The target was a bacterial HTH araC/xylS-type domain-containing protein.

Target sequence: MNPVQKALWFVEGHLQNDLSLESIAAACHVSPYHLTRAFAATMGLSLMRYVRARRLSEAAQRLAAGADDILTIALDYQYGSHEAFTRAFRERFERTPEQVRAQGYLAELSLKD

Starting minibinder sequence: SEDEEDIYDELKREFRAILKEAEKEFKESSGSKSPEEQVDMLVERAMRILDIFVSLQGPENKPILRQFAEQLKDQMKEELRELANQ

Predicted complex (target, then binder):
């Protein structure tokens, strides 16, 4: 696998873990500098923006699927507070976490990437 | 056409690279999850990455490649389940 494929594989398996450019680059056996350039060139967005977008999409899927505690979901994806999570979530989906949970439905909200 | 064959070959290469990594992780797993749960998780993760590859192609190729990727999904499930059965 090339470095970008390795980074995607690692990130997708570790969305609920601490992720940093350094830890992802180490998992890919490349320098952080090389990974940053290669990922942006291939994907059209930065690695850490990709991580953020994927975490929010996963959180939205969990909210629509059931009544998980919103703070627990926020902490699972490394947000420091319910408020920080809600702000990021609304920016991405133009809906609150509570609205998505009540809606129970993800098709248009989480899979646009 | 020649262009279609090149794109299929590229998707097959992506699939094989992903499958190899999935098999490695399955073998290295500490085993806290059932083998079937592990297979399901690895297949779902692999399909997300294959879907990214398809999304990076031109719009005229996306429907064909998504159909082919679904066939590769079935192949991946079979290969990982065989590994789980040893």
């Amino acid at each position: 696998m090339n470095p970008v494929q390795k980074a995607l594989w690692f990130v997708e398996g570790h969305l609920q873990n601490d992720l940093s450019l350094e830890s992802i680059a180490a998992a890919c056996h490349v320098s952080p500098y090389h990974l940053t350039r290669a990922f942006a060139a291939t994907m059209g967005l930065s690695l850490m923006r990709y991580v953020r977008a994927r975490r929010l999409s996963e959180a939205a899927q969990r909210l629509a699927a059931g009544a998980d505690d919103i703070l627990t979901i926020a902490l699972d994806y490394q947000y420091g507070s319910h408020e920080a999570f809600t702000r990021a979530f609304r920016e991405r989906f133009e809906r609150t976490p509570e609205q998505v949970r009540a809606q129970g439905y993800l098709a248009e909200l989480s899979l646009k990437d | 056409s020649e262009d279609e064959e090149d794109i299929y070959d590229e998707l097959k290469r992506e699939f094989r690279a992903i499958l190899k990594e999935a098999e490695k992780e399955f073998k290295e797993s500490s085993g806290s999850k059932s083998p079937e749960e592990q297979v399901d998780m690895l297949v779902e993760r692999a399909m997300r990455i294959l879907d990214i590859f398809v999304s990076l192609q031109g719009p005229e190729n996306k429907p064909i490649l998504r159909q082919f990727a679904e066939q590769l999904k079935d192949q991946m499930k079979e290969e990982l389940r065989e590994l789980a059965n040893q």

All structures and changes in binding described here were computational predictions, and none was checked by experiment.

## Design 1: E14M, I52F, F53W

With E14M in binder helix 1 and I52F and F53W in helix 2, the design ranked better than the start. Met14 traded a hydrogen bond to target Gln5 for nonpolar contact with Leu8. Phe52 left target Leu8, kept Met43 and Tyr50, and added Leu45 and Arg54. Trp53 reached target Met43, whereas Phe53 had no steady partner. Broader hydrophobic coverage probably helped, though the individual contributions were not separated. All three substitutions were carried forward, making this design the reference.

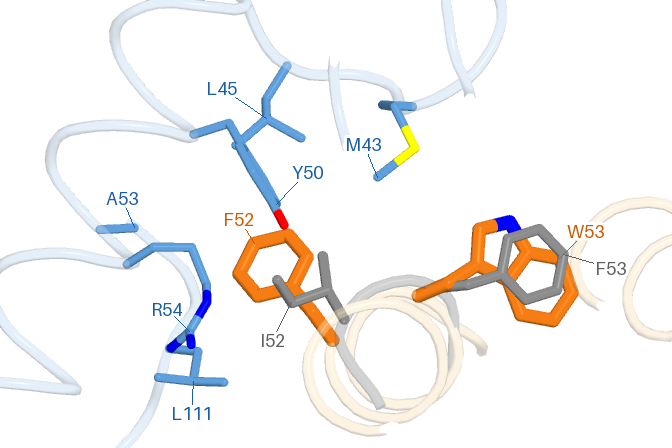
I52F and F53W near target Met43, Leu45, Tyr50 and Arg54, with old side chains gray, new ones orange and target residues blue. Throughout, dashed lines are the polar contacts of just the one model drawn; the description keeps to bonds found in a majority of the models.

## Design 2: R45V, F52I, L56I

Combining R45V, F52I and L56I in helix 2 scored far below the reference. The complex could not be modelled reliably, so the new contacts were unknown. Binder Arg45 had hydrogen-bonded to the backbone of target Trp9 and lain against Trp9, Glu12 and Gly13. Valine lacks both that reach and a side-chain donor, but the loss of the Phe52 ring could also have contributed.

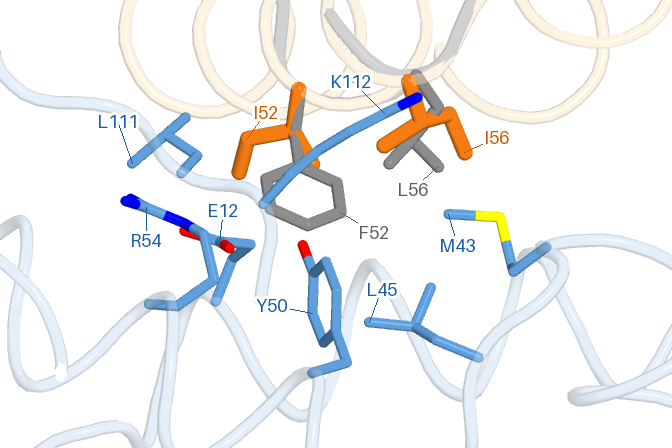
F52I and L56I laid onto the reference pose, near target Met43, Leu45, Tyr50 and Arg54.

## Design 3: R45L

On its own, R45L in helix 2 was strongly disfavored by the calculation. No dependable binding arrangement emerged. Leucine offers nonpolar surface but cannot replace the hydrogen bond to the target Trp9 backbone, which suggested that arginine's length and polar tip mattered here.

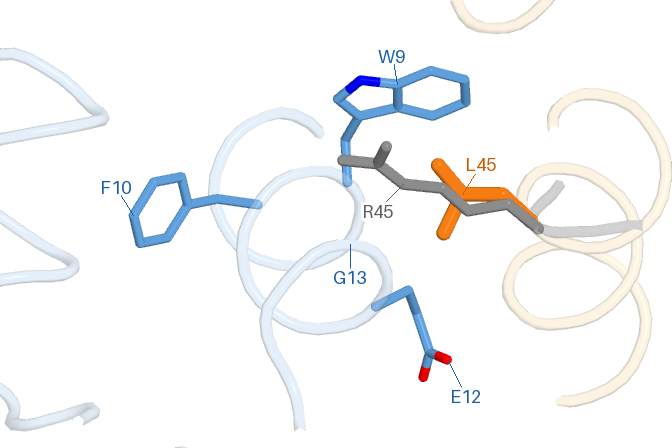
R45L beside target Trp9, Phe10, Glu12 and Gly13.

## Design 4: A46E, F52Y, L56N

The helix 2 substitutions A46E, F52Y and L56N came out far behind in the prediction. The binder's placement was uncertain. Ala46 had only grazed target Trp9, and Leu56 had sat at the fringe of target Met43 and Leu45. Each change, including the hydroxyl added at position 52, brought polarity near hydrophobic surface, a possible cost that could not be assigned to any one of them.

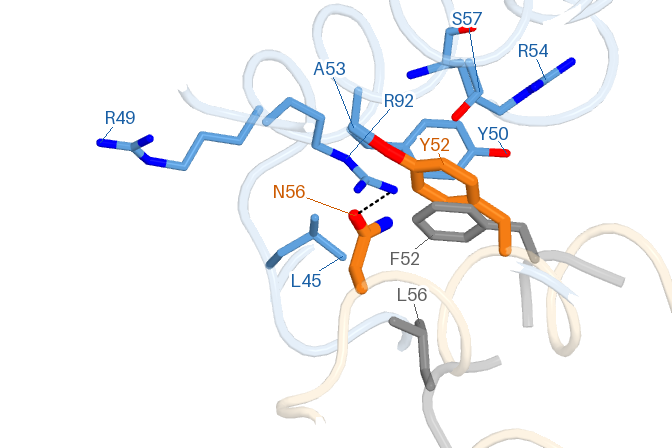
F52Y and L56N with target Leu45, Tyr50, Ala53 and Arg54.

## Design 5: I18V

Shortening a helix 1 side chain with I18V ranked far worse than the reference. Ile18 had touched both Gln5 and Trp9 of the target, while Val18 retained only Trp9. The penalty was large for a single methylene group, suggesting a close fit at this site.

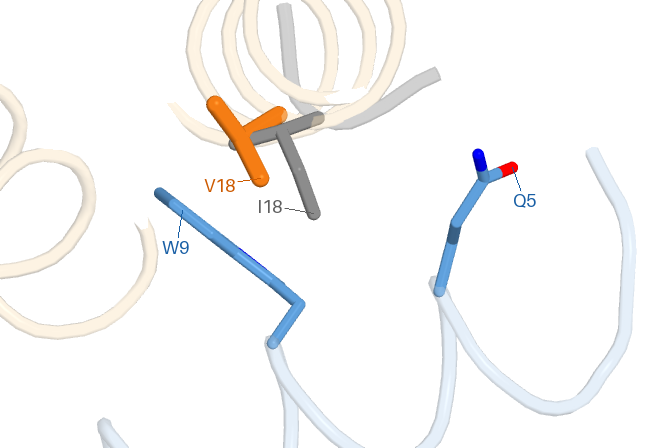
I18V next to target Gln5 and Trp9.

## Design 6: A17R, E21I, L56D

A17R and E21I in helix 1, together with L56D in helix 2, scored far below the reference. The model gave no trustworthy interface. Ala17 had rested against target Gln5, and Glu21 against Lys6 and Trp9. Crowding by arginine, loss of an acid near Lys6, or a new charge beside target Met43 and Leu45 were all possible causes.

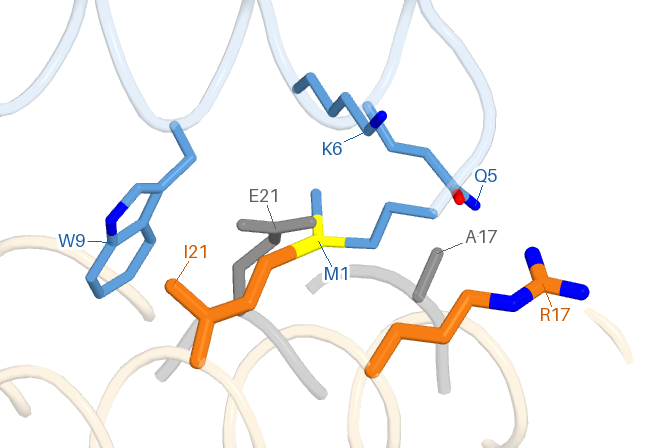
E21I and A17R with target Met1, Gln5, Lys6 and Trp9.

## Design 7: A17D, A46K, S55G

The calculation strongly disfavored A17D in helix 1 combined with A46K and S55G in helix 2. The binding geometry remained unresolved. Charged groups replaced the small alanines facing target Gln5 and Trp9, where room may have been limited. Ser55 had only brushed target Leu111, but glycine there could have weakened the helix.

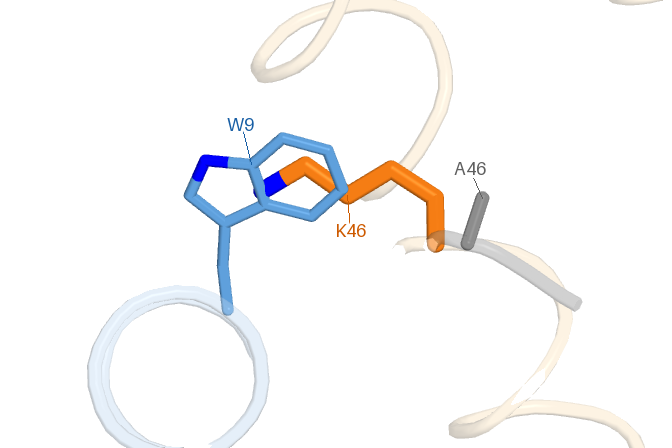
A46K laid onto the reference pose beside target Trp9.

## Design 8: E21F, R48S, L56I

With E21F in helix 1 and R48S and L56I in helix 2, the design ranked about level with the reference. Phe21 kept target Lys6 and Trp9 and added Met1 and Gln5, while Ile56 settled against target Met43. Ser48 still touched target Glu12 without arginine's salt bridge, and it replaced a like-charge approach to target Arg54 with a hydrogen bond. Gains and losses may have cancelled. Binder Ile18 also lost Gln5, so that loss alone probably did not explain design 5. None of these substitutions was kept.

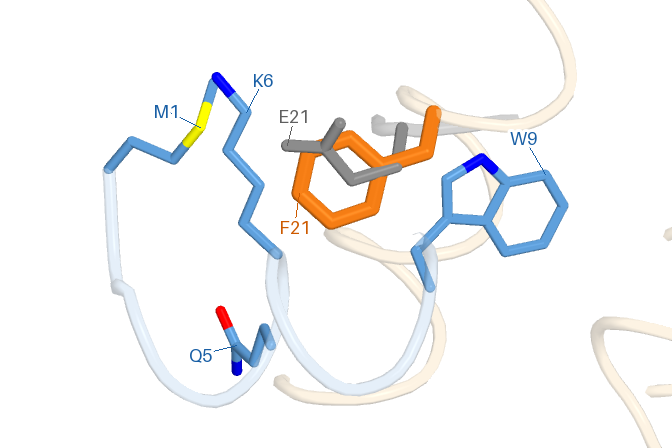
E21F among target Met1, Gln5, Lys6 and Trp9.

## Design 9: E21T, A22P, I49T

E21T and A22P in helix 1, plus I49T in helix 2, came out far behind. The prediction could not place the binder with confidence. All three original residues had contacted target Trp9, and Ile49 had also covered Leu8 and Glu12. The threonines offered less reach, and proline, lacking a backbone amide hydrogen, may have distorted helix 1.

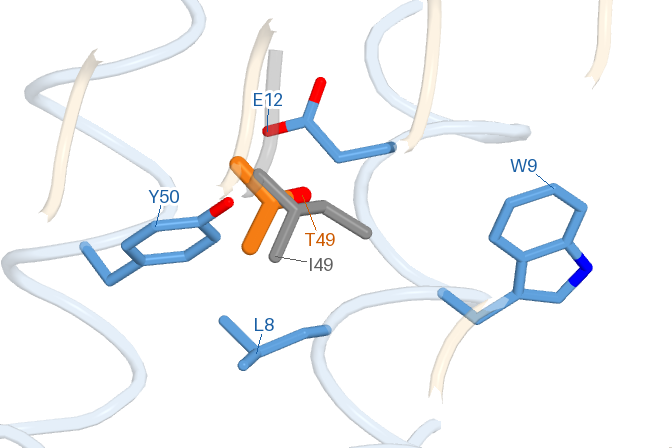
I49T laid onto the reference pose, with target Leu8, Trp9, Glu12 and Tyr50.

## Design 10: I18N, F52H, L56D

Introducing I18N in helix 1 with F52H and L56D in helix 2 ranked far worse. No reliable complex was obtained. Polar groups replaced hydrophobic ones both at target Trp9 and around target Met43, Leu45 and Tyr50. Such groups are costly to remove from water without hydrogen-bond partners, which plausibly accounted for the result.

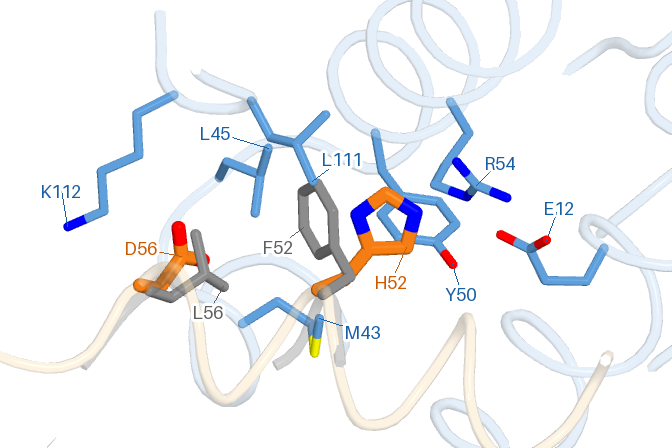
F52H and L56D laid onto the reference pose, near target Met43, Leu45 and Tyr50.

## Design 11: E25M

The helix 1 substitution E25M scored about the same as the reference. Glu25 had hydrogen-bonded to target Trp9, whereas Met25 lay against that residue, and binder Arg45 lost its contact with target Gly13. Nonpolar contact apparently served about as well as the hydrogen bond. Glu25 was retained.

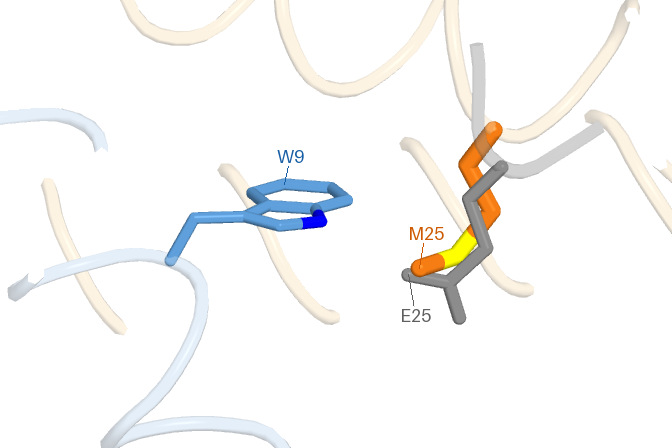
E25M beside target Trp9.

## Design 12: R45M, I49H, L56D

R45M, I49H and L56D, all in helix 2, were heavily disfavored. The modelled arrangement was too uncertain to interpret. Methionine preserves much of arginine's length but cannot donate the hydrogen bond to the target Trp9 backbone, consistent with design 3. However, histidine against target Leu8 and Trp9, or aspartate near Met43, could also have been responsible.

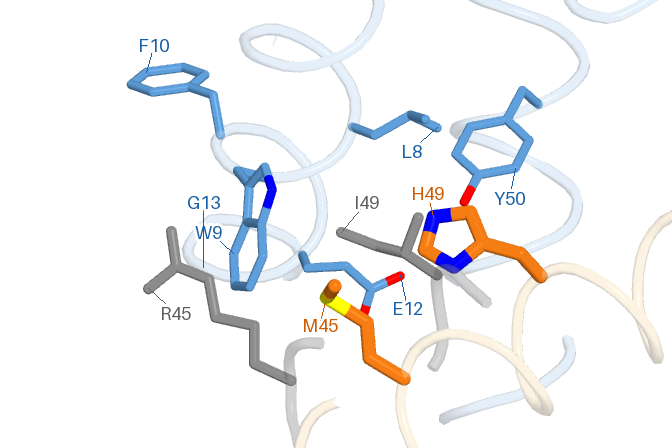
I49H and R45M with target Leu8, Trp9, Glu12 and Gly13.

## Design 13: F52L

F52L in helix 2 ranked worse than the reference. Leu52 kept target Met43 and Tyr50 but gave up Leu45 and Arg54 for Leu8, matching the contacts of the starting isoleucine. The binder shifted: Ala17 and Ile18 lost target Gln5, and Trp53 lost Met43, while Glu21 gained Met1 and Glu25 gained packing against Trp9. This single change supported a role for the phenyl ring in the improvement of design 1.

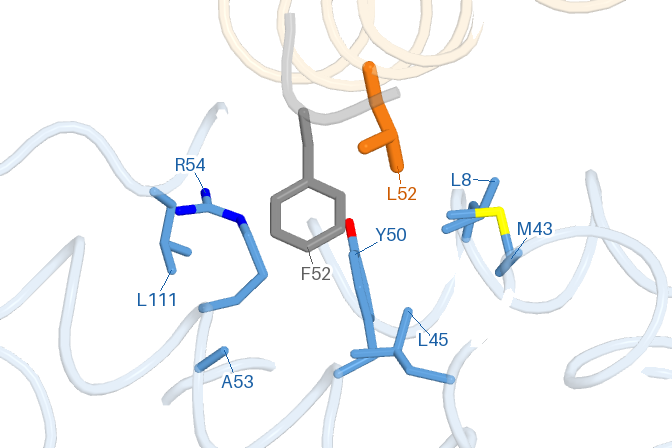
F52L among target Leu8, Met43, Leu45, Tyr50 and Arg54.

## Design 14: I18L

Exchanging isomers with I18L in helix 1 came out far behind in the prediction. Leu18 kept target Trp9 but lost Gln5, and new contacts from binder Ala17 and Glu21 to target Met1 did not compensate. Since both valine and leucine fared poorly, the site appeared to need isoleucine's particular combination of size and branching.

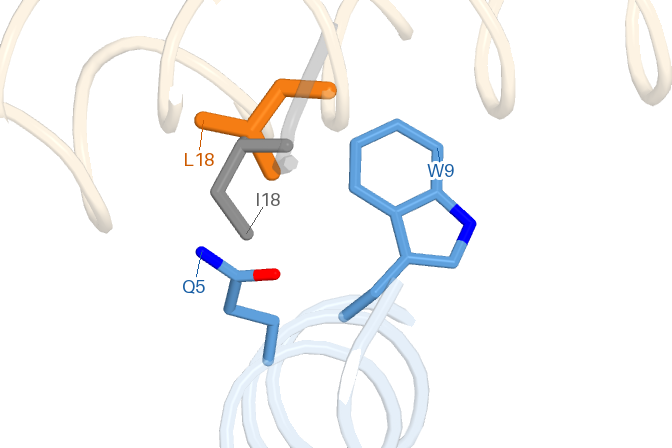
I18L next to target Gln5 and Trp9.

## Design 15: E21A

Trimming a helix 1 side chain with E21A scored far below the reference. Ala21 touched target Met1 and Trp9 but no longer reached Lys6. Binder Ala17 and Ile18 lost target Gln5, and Trp53 lost Met43, although Glu25 gained packing against Trp9 and Arg48 a hydrogen bond to the Glu12 backbone. Because phenylalanine had been tolerated in design 8, reach may have mattered more than charge, though that design included other changes.

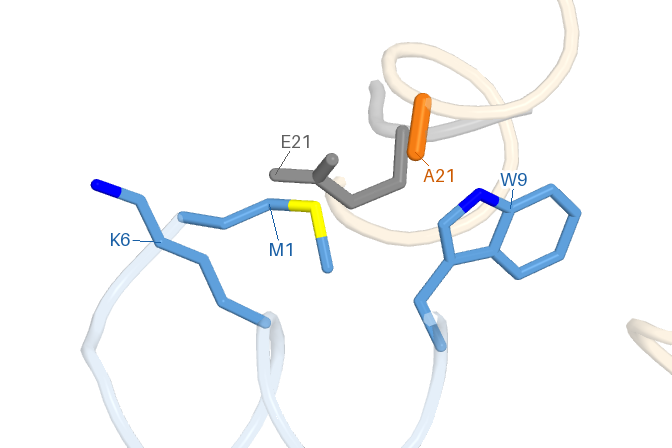
E21A with target Met1, Lys6 and Trp9.

## Design 16: I49L

The conservative helix 2 substitution I49L ranked far worse. Leu49 touched the same target residues as isoleucine, namely Leu8, Trp9 and Glu12, so its own contacts did not explain the drop. Elsewhere, binder Ile18 lost target Gln5 and Trp53 lost Met43, hinting that the altered branching disturbed how both helices were seated.

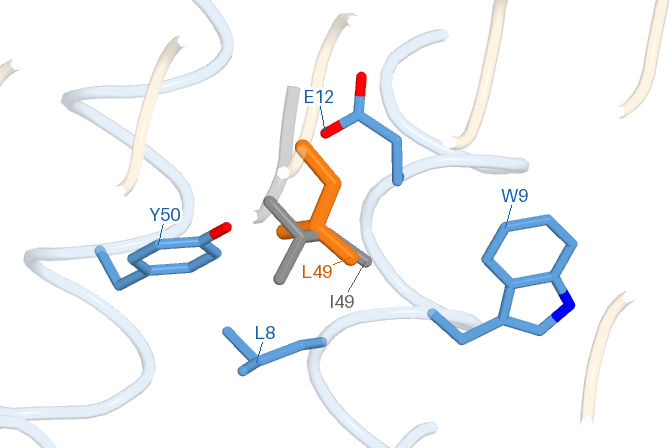
I49L against target Leu8, Trp9, Glu12 and Tyr50.

## Design 17: A17G

A17G in helix 1 was favored by the calculation over the reference. Ala17 had pressed against target Gln5, whereas Gly17 made only slight contact. Removing the methyl group may have eased crowding, but the contacts offered no clear explanation, and glycine usually costs helix stability. The substitution was carried forward into a new reference.

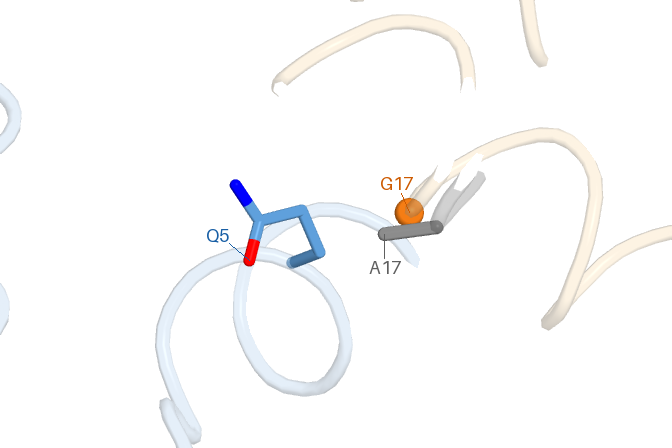
A17G beside target Gln5.

## Design 18: R13E, R45N, A46Q

R13E in helix 1, with R45N and A46Q in helix 2, scored far below the new reference. The binder moved. Position 13 went from the edge of target Gln5 to Leu21 and Pro32, near the like-charged Glu22, and Gln46 grazed target Tyr33 rather than Trp9. Asn45 had no stable partner, while binder Ile18 lost Gln5 and Arg48 lost its Glu12 salt bridge. Asparagine may have been too short to replace Arg45, although its effect was not isolated.

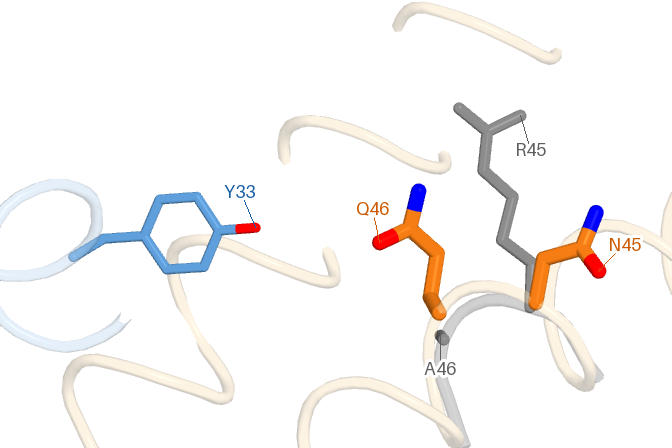
R45N and A46Q near target Tyr33, with the reference binder laid onto the new pose.

## Design 19: M14T, G17I, F52Y

M14T and G17I in helix 1, combined with F52Y in helix 2, came out far behind. Met14 had contacted target Gln5 and Leu8, while Thr14 hydrogen-bonded to Gln5 and lost Leu8. Ile17 put bulk against Gln5. Phe52 had lain against target Tyr50, Ala53 and Arg54 in this reference, but Tyr52 met Met43 and Tyr50. The binder shifted, and Trp53 lost target Met43. Reduced hydrophobic cover, crowding and the added hydroxyl could each have contributed.

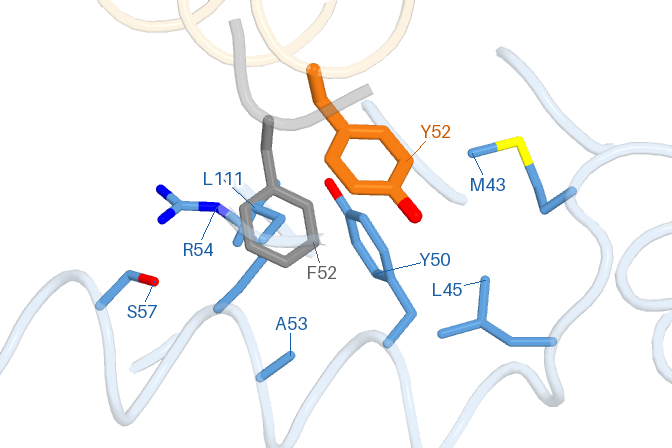
F52Y with target Met43, Leu45, Tyr50, Ala53 and Arg54.

## The final design and the target's preferences

Design 17, carrying E14M, A17G, I52F and F53W, was the best overall. It ranked far better than the start and had a confidently predicted interface.

Final sequence: SEDEEDIYDELKRMFRGILKEAEKEFKESSGSKSPEEQVDMLVERAMRILDFWVSLQGPENKPILRQFAEQLKDQMKEELRELANQ

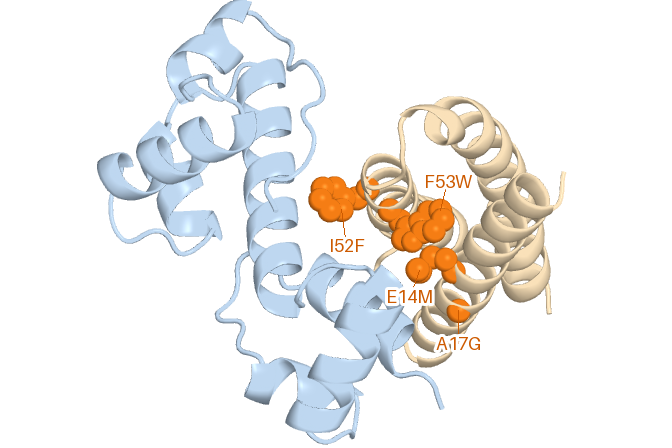
The final complex, with the target pale blue, the binder pale orange and side chains that differ from the start shown as orange spheres.

The predictions favored a binder that surrounded target Trp9, using Ile18, Glu21, Ala22 and Glu25 from helix 1 and Leu42, Arg45 and Ile49 from helix 2. Binder positions 18 and 49 preferred isoleucine even over leucine. Position 45 favored arginine, probably for its reach and its hydrogen bond to the Trp9 backbone. Position 21 seemed to need a side chain large enough to reach target Lys6, and position 17, facing target Gln5, did best with glycine.

Hydrophobic coverage beyond Trp9 was also favored. Binder Phe52 lay against target Tyr50, Ala53 and Arg54, and had outranked leucine in a direct comparison. Met14 covered target Gln5 and Leu8, and Trp53 covered Met43, though neither was tested alone. Position 25 accepted glutamate or methionine, and the salt bridge from Arg48 to target Glu12 appeared replaceable, at least alongside other changes.

The calculations argued against reshaping either isoleucine, replacing Arg45 or trimming Glu21 to alanine. They also disfavored bulky or charged residues at binder positions 17 and 46, polar ones at 49, 52 and 56, and proline at 22, although that evidence came only from combined substitutions.